A binder for the DUF1652 domain-containing protein from Pseudomonas faced two kinds of chemistry at one site. An extended strand offered backbone groups that needed hydrogen-bonding partners, while the neighbouring helices presented aliphatic and aromatic side chains with acidic residues close by. The problem was to cover the nonpolar surface without leaving polar groups unsatisfied.

The target sequence was: MRNRVERMSLCSYVQAFFPMNFDVTLDRSDVNPDHRVLTVRDAVTHNTAVYEGPLLAIIDICSMGDIAARMCSQLAEQATGPRKSHLEMRQRA

The starting nanobody was: DVQLVESGGGLVQPGGSLRLSCAASGRPLSDLDNGWFRQAPGKAREFVVAIGRGGIISDAVSLEGRFTISRDNAKNTVYLQINSLRPEDTAVYYCASFEESYDDDDEDDGRKAYWGQGTLVTVSS

Folding the sequences together gives this model.
Amino acid sequence: MRNRVERMSLCSYVQAFFPMNFDVTLDRSDVNPDHRVLTVRDAVTHNTAVYEGPLLAIIDICSMGDIAARMCSQLAEQATGPRKSHLEMRQRA
Amino acid sequence: DVQLVESGGGLVQPGGSLRLSCAASGRPLSDLDNGWFRQAPGKAREFVVAIGRGGIISDAVSLEGRFTISRDNAKNTVYLQINSLRPEDTAVYYCASFEESYDDDDEDDGRKAYWGQGTLVTVSS
Repeated sequence: MRNRVERMSLCSYVQAFFPMNFDVTLDRSDVNPDHRVLTVRDAVTHNTAVYEGPLLAIIDICSMGDIAARMCSQLAEQATGPRKSHLEMRQRA
Repeated sequence: DVQLVESGGGLVQPGGSLRLSCAASGRPLSDLDNGWFRQAPGKAREFVVAIGRGGIISDAVSLEGRFTISRDNAKNTVYLQINSLRPEDTAVYYCASFEESYDDDDEDDGRKAYWGQGTLVTVSS
């Protein structure tokens, strides 16, 4: 039986919490070195969600799961909201 | 070191249920974060559900609560109950255990992961 031990970059670890069509980036905060800035973009809708928080919240599997659930819900709400209103606003100009 | 062995995969019909097992040796799973991930052909690995050291559970919103994790500390085993199976649930399911890997290294503030070999679940009518 083959065991696998893997050291994952934090970004690779975080990417696993999101669907394949989401682009994930993880940056250090310029202001707070203990914080990370997680940016997730739905490549289909182009909507974006951003989370900034302590590194420990991203490392902890349960906190990260909760963060991902909220971000996915945010992106899902954006996707169902303003689909046609953009085109109608352009008629006004 | 932790050794993880998944079992319980197989062929099931849509709407069916399946229970996967992940038996561990080397260390108590209660000392680690534990989770299930899956990988469909041609796709990146995807988070399914996790249970933390304190017993707190988190799951992927897109799976609509159809996946339930549990841990039996006496058997050092983690389970994944999969209900209302759909063809899109077809994947290799991996058990994983994690511990923190951060601080003094200046490298990635990441995780040390222990992975099982995977067990295949196929959902087909």

All structures were computed, and the effect of each mutation was inferred from the predicted interface rather than measured. Residues were numbered sequentially along each chain, not by an antibody scheme. In the starting model, the binder's CDR3 and the framework after it ran along the target's strand from Arg4 to Met8, while CDR1, CDR2 and nearby framework residues met the helical surface. This design was the first running best.

Introducing tryptophan in place of Phe98 was predicted to make binding far weaker. The phenylalanine, in CDR3, had rested against the target's Tyr13 and Ile61, whereas the variant could not be placed on the target with confidence. The larger indole may have been too bulky for a space that suited a single ring.

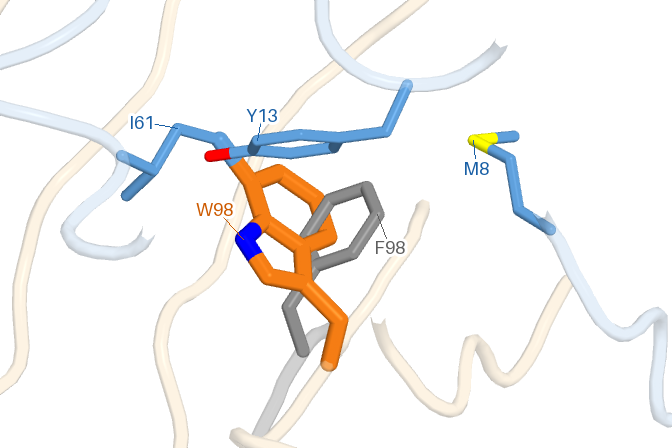
Tryptophan in place of Phe98 near the target's Met8, Tyr13 and Ile61, with the old side chain gray, the new one orange and target residues blue. The close-ups each come from a single predicted structure, whose polar contacts are dashed; the text goes by what most predictions agree on, which may be fewer bonds.

With threonine in place of Phe98 and proline in place of Ser101, the binder's modelled hold loosened greatly, and no reliable complex emerged. Threonine removed the ring that had covered the target's Tyr13 and Ile61. Proline removed a serine that had hydrogen-bonded to the target's Arg7, and also constrained the CDR3 backbone. Either mutation could have been responsible.

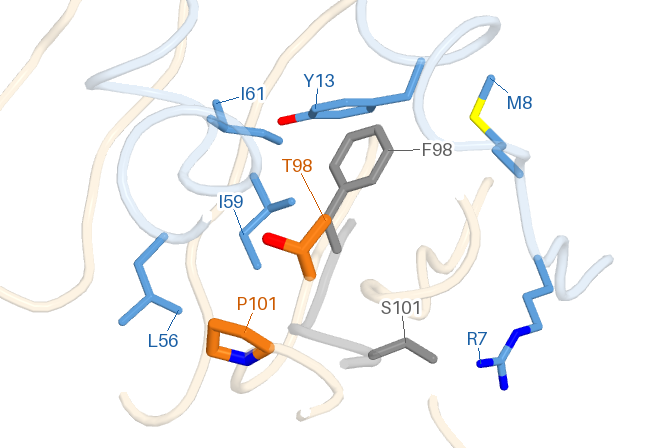
Threonine in place of Phe98 and proline in place of Ser101, with the target's Arg7, Tyr13, Ile59 and Ile61.

The variant with arginine in place of Ser58 and serine in place of Lys112 was predicted to bind worse. Ser58, in CDR2, had lain against the target's Cys62 and hydrogen-bonded to its Asp66, while Lys112, in CDR3, had covered its Val5. Arginine might have complemented the aspartate, but the variant's position was too uncertain to show this. The starting design was retained.

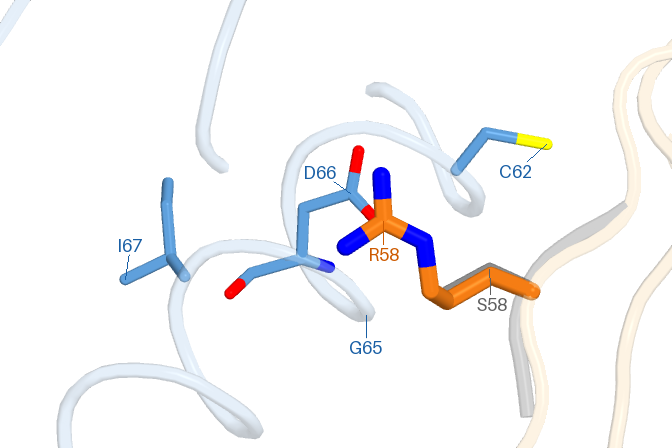
Arginine in place of Ser58, laid onto the earlier design's pose, near the target's Cys62, Gly65 and Asp66.

Adding tyrosine in place of Gly110 was expected to tighten binding. Glycine at this CDR3 position had only grazed the target's Met8 and Leu10, whereas tyrosine lay against its Arg7, a residue whose flat guanidinium group and aliphatic stem can both accommodate a ring. Elsewhere, the binder's Asp33 gained a hydrogen bond to the backbone of the target's Ile61, Phe37 reached that same isoleucine, and Tyr102 met the target's Leu55. The benefit may therefore have extended beyond the mutated site. This variant became the running best.

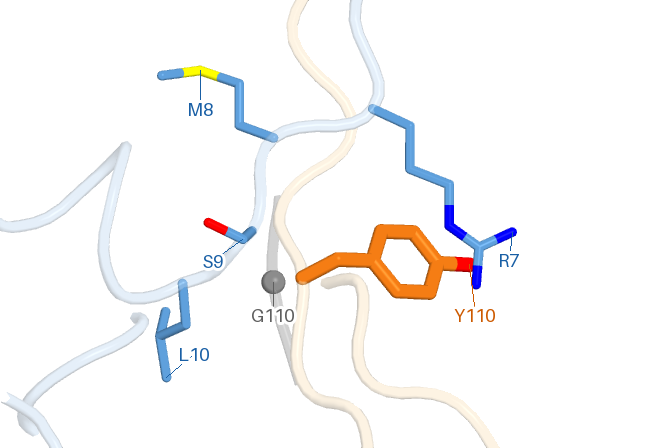
Tyrosine in place of Gly110, beside the target's Arg7, Met8, Ser9 and Leu10.

Once threonine was present in place of Tyr110 and glycine in place of Arg111, the predicted hold loosened sharply. Arg111 had paired its backbone with the target's Met8, lain across Leu10, Tyr13 and Ile59, and hydrogen-bonded to Tyr13 and the Ile59 backbone. The variant, which had no dependable binding geometry, lacked both this side chain and the neighbouring ring. Their separate contributions could not be distinguished.

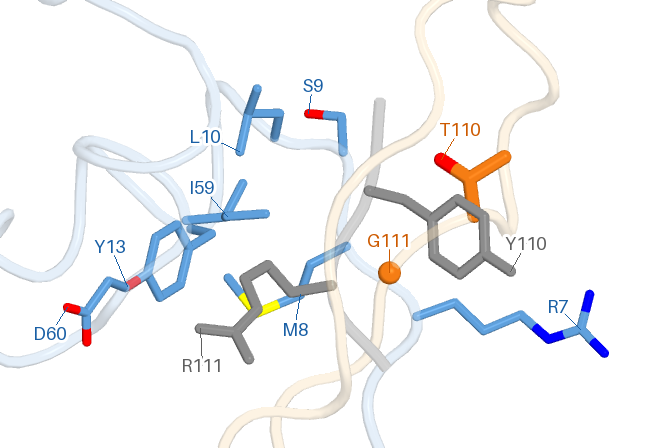
Threonine in place of Tyr110 and glycine in place of Arg111, with the target's Arg7 to Leu10, Tyr13 and Ile59.

The variant with threonine in place of Ile57 and lysine in place of Ser58 bound better, according to the prediction. Position 57 only brushed the target's Cys62 with either residue. Lysine gave up the serine's hydrogen bonds to the target's Cys62 backbone and Asp66, but extended over Cys62, Gly65 and Asp66 and formed a salt bridge with the aspartate. The binder's Tyr102 meanwhile left the target's Leu55 and Ile59. Although the charge pairing was plausible, this comparison did not isolate it. Both mutations were carried forward.

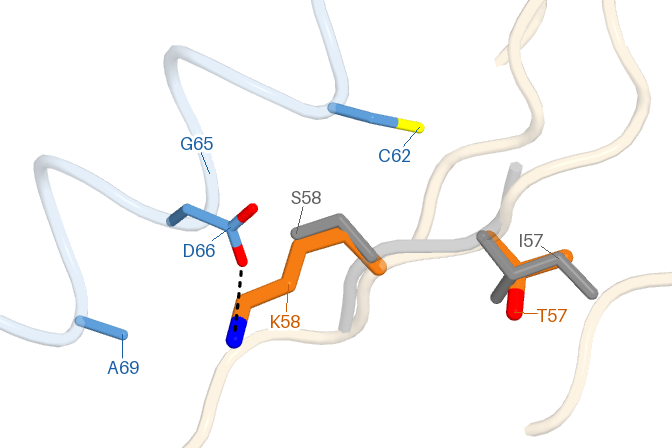
Threonine in place of Ile57 and lysine in place of Ser58, near the target's Cys62, Gly65 and Asp66.

Introducing threonine in place of Ala50 made the computed binding much weaker. The methyl group of this CDR2 alanine had sat directly against the target's Ile61, and with threonine the complex could no longer be modelled confidently. A branched side chain bearing a hydroxyl was probably too large, too polar or both for so close a nonpolar contact.

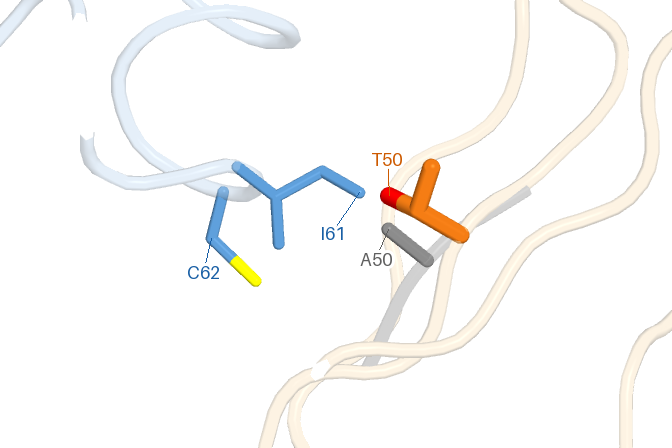
Threonine in place of Ala50, next to the target's Ile61 and Cys62.

With asparagine in place of both Thr57 and Lys112, the hold was predicted to loosen markedly. Asn57 made no persistent contact, and Asn112 only skimmed the target's Glu6 and Arg7, leaving the Val5 contact behind. The binder's Gln3 reached the target's Asn3, but Phe37, Tyr102 and Trp115 lost their packing against the target's Ile61, Leu56 and Met8, respectively. These scattered losses suggested a shift in the whole fit, attributable to neither mutation alone.

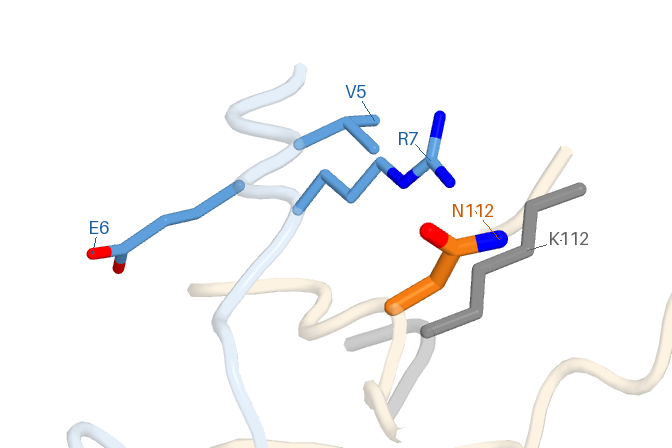
Asparagine in place of Lys112, beside the target's Val5, Glu6 and Arg7.

The variant with tryptophan in place of Tyr102 was predicted to bind about equally well. The CDR3 tyrosine had touched the target's Leu56, while tryptophan found no lasting partner. That contact therefore appeared peripheral, and the running best kept its tyrosine.

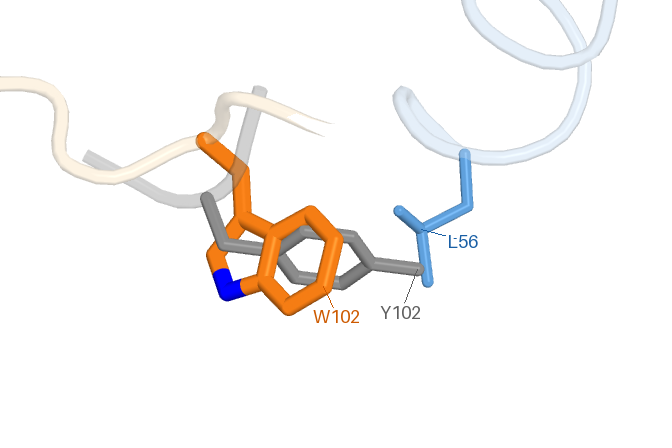
Tryptophan in place of Tyr102, with the target's Leu56.

Adding valine in place of Asp33 and methionine in place of Gly52 was expected to weaken binding severely, and left the binder without a credible placement. Asp33, in CDR1, had been close to the like charge of the target's Asp60, but had also packed against Ile61 and hydrogen-bonded to its backbone. Valine removed the possible repulsion and the bond together. Methionine added bulk in CDR2, where glycine had just reached the target's Cys62, so crowding was another possible cause.

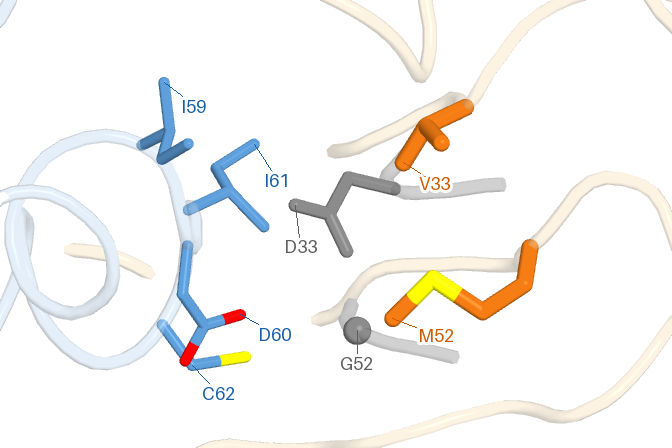
Valine in place of Asp33 and methionine in place of Gly52, with the target's Ile59, Asp60, Ile61 and Cys62.

With serine restored in place of Lys58, the modelled hold stayed about the same. Serine still touched the target's Cys62 and replaced the salt bridge with hydrogen bonds to Asp66, including its backbone. A positive charge thus seemed unnecessary, and Thr57 may have contributed to the earlier gain, although its contacts did not explain how. Lys58 remained in the running best.

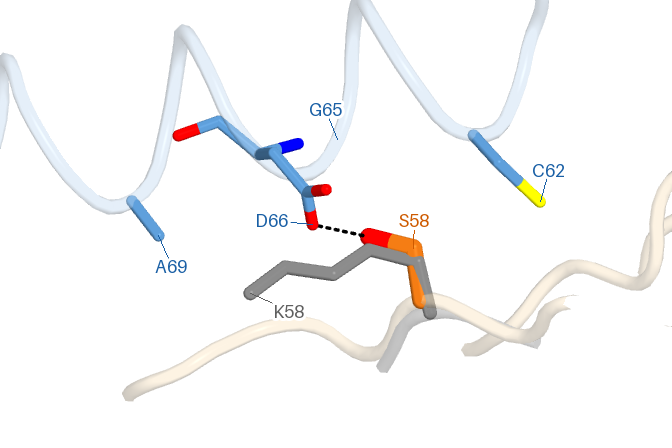
Serine in place of Lys58, near the target's Cys62, Gly65 and Asp66.

The variant with valine in place of Gly52 and glutamate in place of Tyr110 bound far worse in the prediction. Glutamate could in principle have paired with the target's Arg7, but it sacrificed the ring that had lain there, while valine enlarged the residue beside the target's Cys62. No trustworthy arrangement was obtained, and the two effects remained confounded.

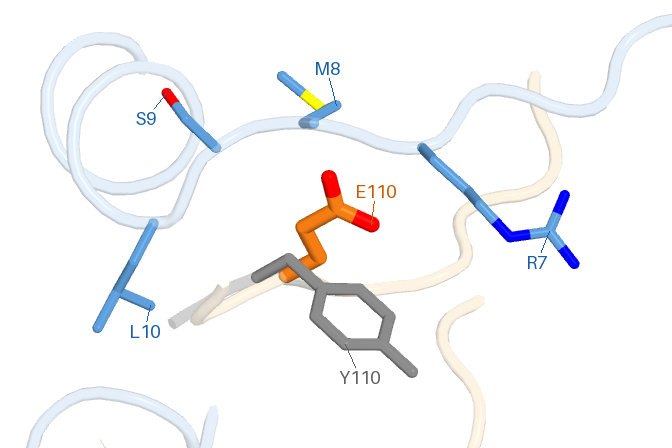
Glutamate in place of Tyr110, beside the target's Arg7, Met8 and Ser9.

Introducing phenylalanine in place of Ser101 was predicted to make binding much weaker. In the running best, serine made only glancing contact with the target's Ile59. Phenylalanine packed against both Leu10 and Ile59, while the binder's Tyr102 left the target's Leu56. The contacts did not account for so large a loss, though the ring may have crowded a patch already occupied by the binder's Arg111.

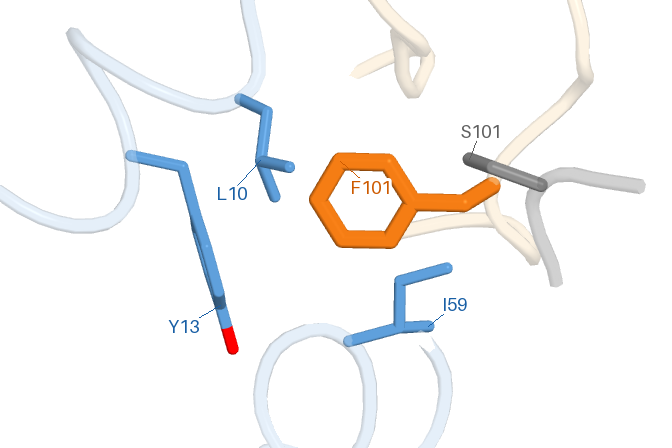
Phenylalanine in place of Ser101, with the target's Leu10, Tyr13 and Ile59.

With leucine in place of Tyr110, the computed hold loosened greatly. Leucine lay against the target's Ser9 instead of its Arg7. The binder's Phe37 and Phe47 gained contacts with the target's Phe17 and Gly65, respectively, and Tyr102 lost Leu56. Nonpolar bulk alone appeared insufficient at position 110, where tyrosine's flat ring or hydroxyl probably suited the arginine better.

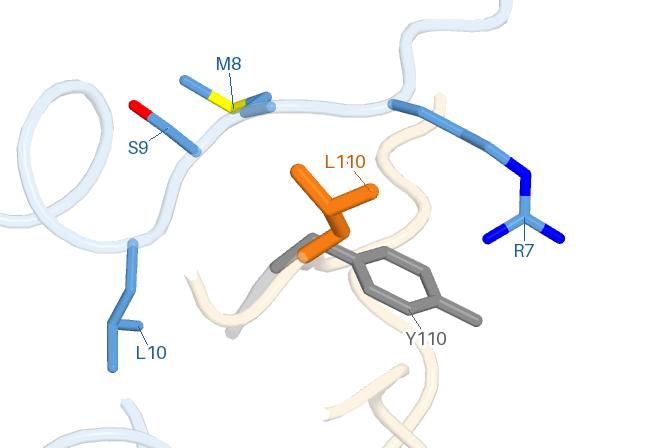
Leucine in place of Tyr110, beside the target's Arg7, Met8 and Ser9.

The variant with alanine in place of Asp108 was expected to bind about as well as the running best. This CDR3 aspartate had only approached the target's Arg28, and alanine made no sustained contact, although the binder's Tyr102 gained one with the target's Ile59. The charge seemed to contribute little, and the mutation was not retained.

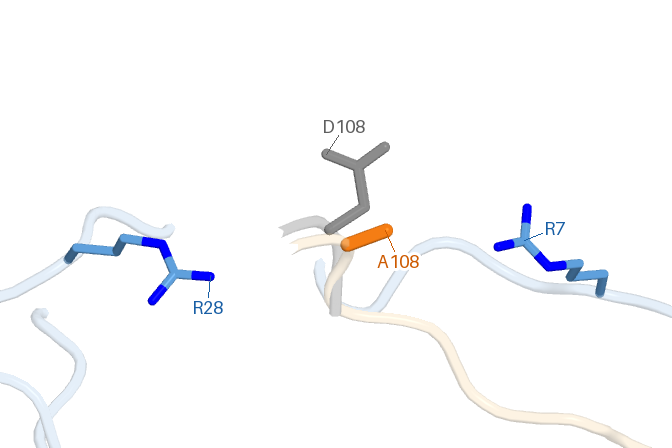
Alanine in place of Asp108, with the target's Arg7 and Arg28.

Adding leucine in place of Arg111 tightened the predicted binding. Leucine preserved the backbone pairing with the target's Met8 and the packing on Leu10, Tyr13 and Ile59, while giving up arginine's hydrogen bonds to the latter two. This suggested that the patch chiefly needed nonpolar cover, which leucine supplied without the cost of desolvating a charge. The binder's Glu100 and Tyr110 gained contacts with the target's Ile59 and Ser9, and Asp103 formed a salt bridge with its Arg7. The binder's Arg45 lost a salt bridge to the target's Glu6, and Tyr102 left Leu56. This variant became the running best.

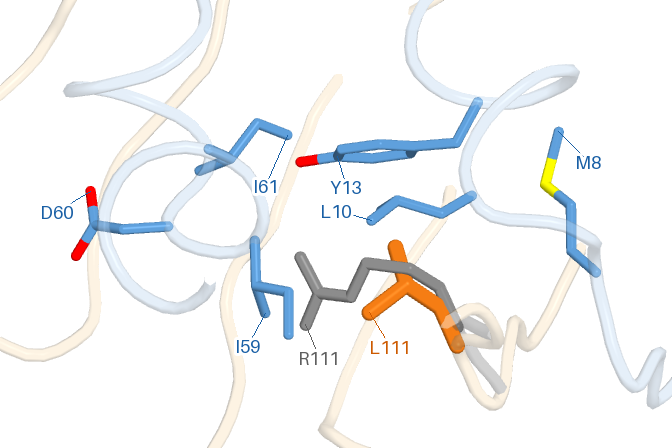
Leucine in place of Arg111, among the target's Met8, Leu10, Tyr13 and Ile59.

With threonine in place of Lys112, the hold was predicted to remain much as it was. Threonine only skimmed the target's Val5 and Glu6, while the binder's Asp109 gained a salt bridge to the target's Arg28. Lysine's packing on Val5 thus appeared dispensable in this background, but the running best was unchanged.

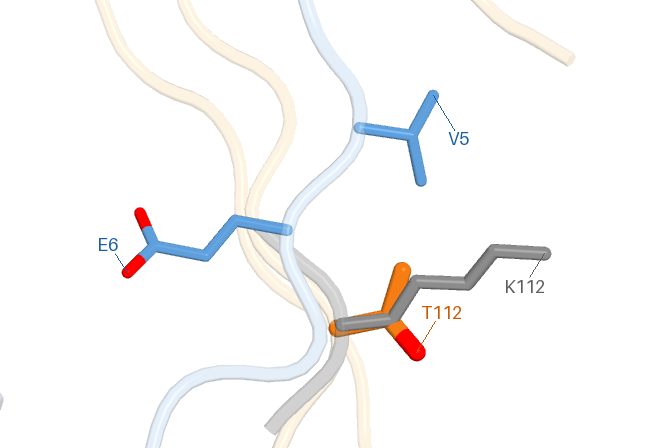
Threonine in place of Lys112, beside the target's Val5 and Glu6.

The variant with valine in place of Ala113 bound far worse, as modelled. Like the CDR3 alanine, valine paired its backbone with the target's Glu6 and touched Met8. However, the binder's Asp33 lost its hydrogen bond to the target's Ile61 backbone, Lys43 lost contact with Met20, and Asp103 lost its salt bridge to Arg7. The extra methyl groups may have displaced the binder enough to disturb these distant interactions.

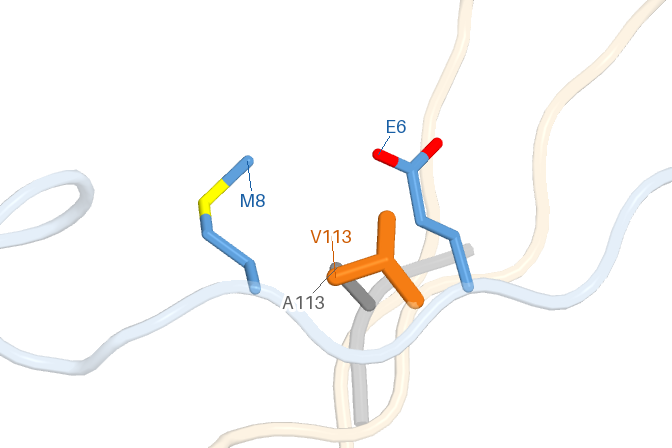
Valine in place of Ala113, next to the target's Glu6 and Met8.

The best design overall carried threonine in place of Ile57, lysine in place of Ser58, tyrosine in place of Gly110 and leucine in place of Arg111. Its interface was modelled with confidence, and it was predicted to bind far better than the starting nanobody.

Its sequence was: DVQLVESGGGLVQPGGSLRLSCAASGRPLSDLDNGWFRQAPGKAREFVVAIGRGGITKDAVSLEGRFTISRDNAKNTVYLQINSLRPEDTAVYYCASFEESYDDDDEDDYLKAYWGQGTLVTVSS

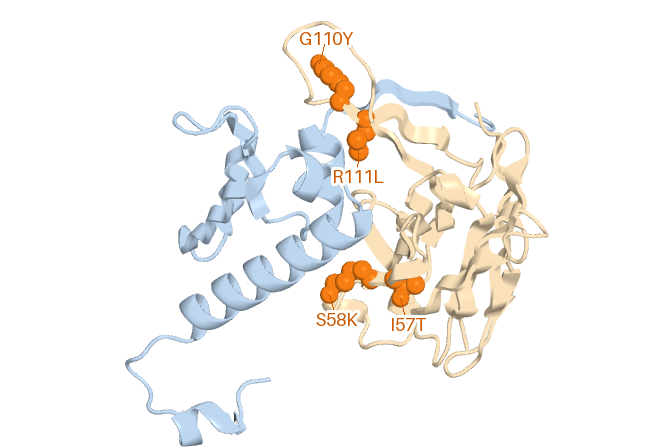
The final complex, with the target pale blue, the binder pale orange and the side chains that differ from the start shown as orange spheres.

Taken together, the predictions favored a binder that paired with the target's strand and closely covered the adjoining nonpolar surface. The backbones of binder residues 109, 111, 113 and 115 met the target's Leu10, Met8, Glu6 and Arg4, respectively. Along this stretch, the preferred side chains were tyrosine at 110 against the target's Arg7, leucine at 111 over its Leu10, Tyr13 and Ile59, and a small alanine at 113 beside its Met8. Around the target's Ile61, the models favored keeping Phe98 and Ala50, accompanied by Phe37 and Asp33. At position 58, either lysine or serine served as a polar partner for the target's Asp66, while positions 102, 108 and 112 each tolerated a single substitution.

The predictions argued against tryptophan at 98, threonine at 50, phenylalanine at 101, leucine at 110 and valine at 113. Enlarging Gly52 also appeared unfavorable, although it was only tested alongside other mutations. Added bulk was rewarded where a glycine had left room beside the target's strand, and penalized where the surfaces already seemed to fit closely.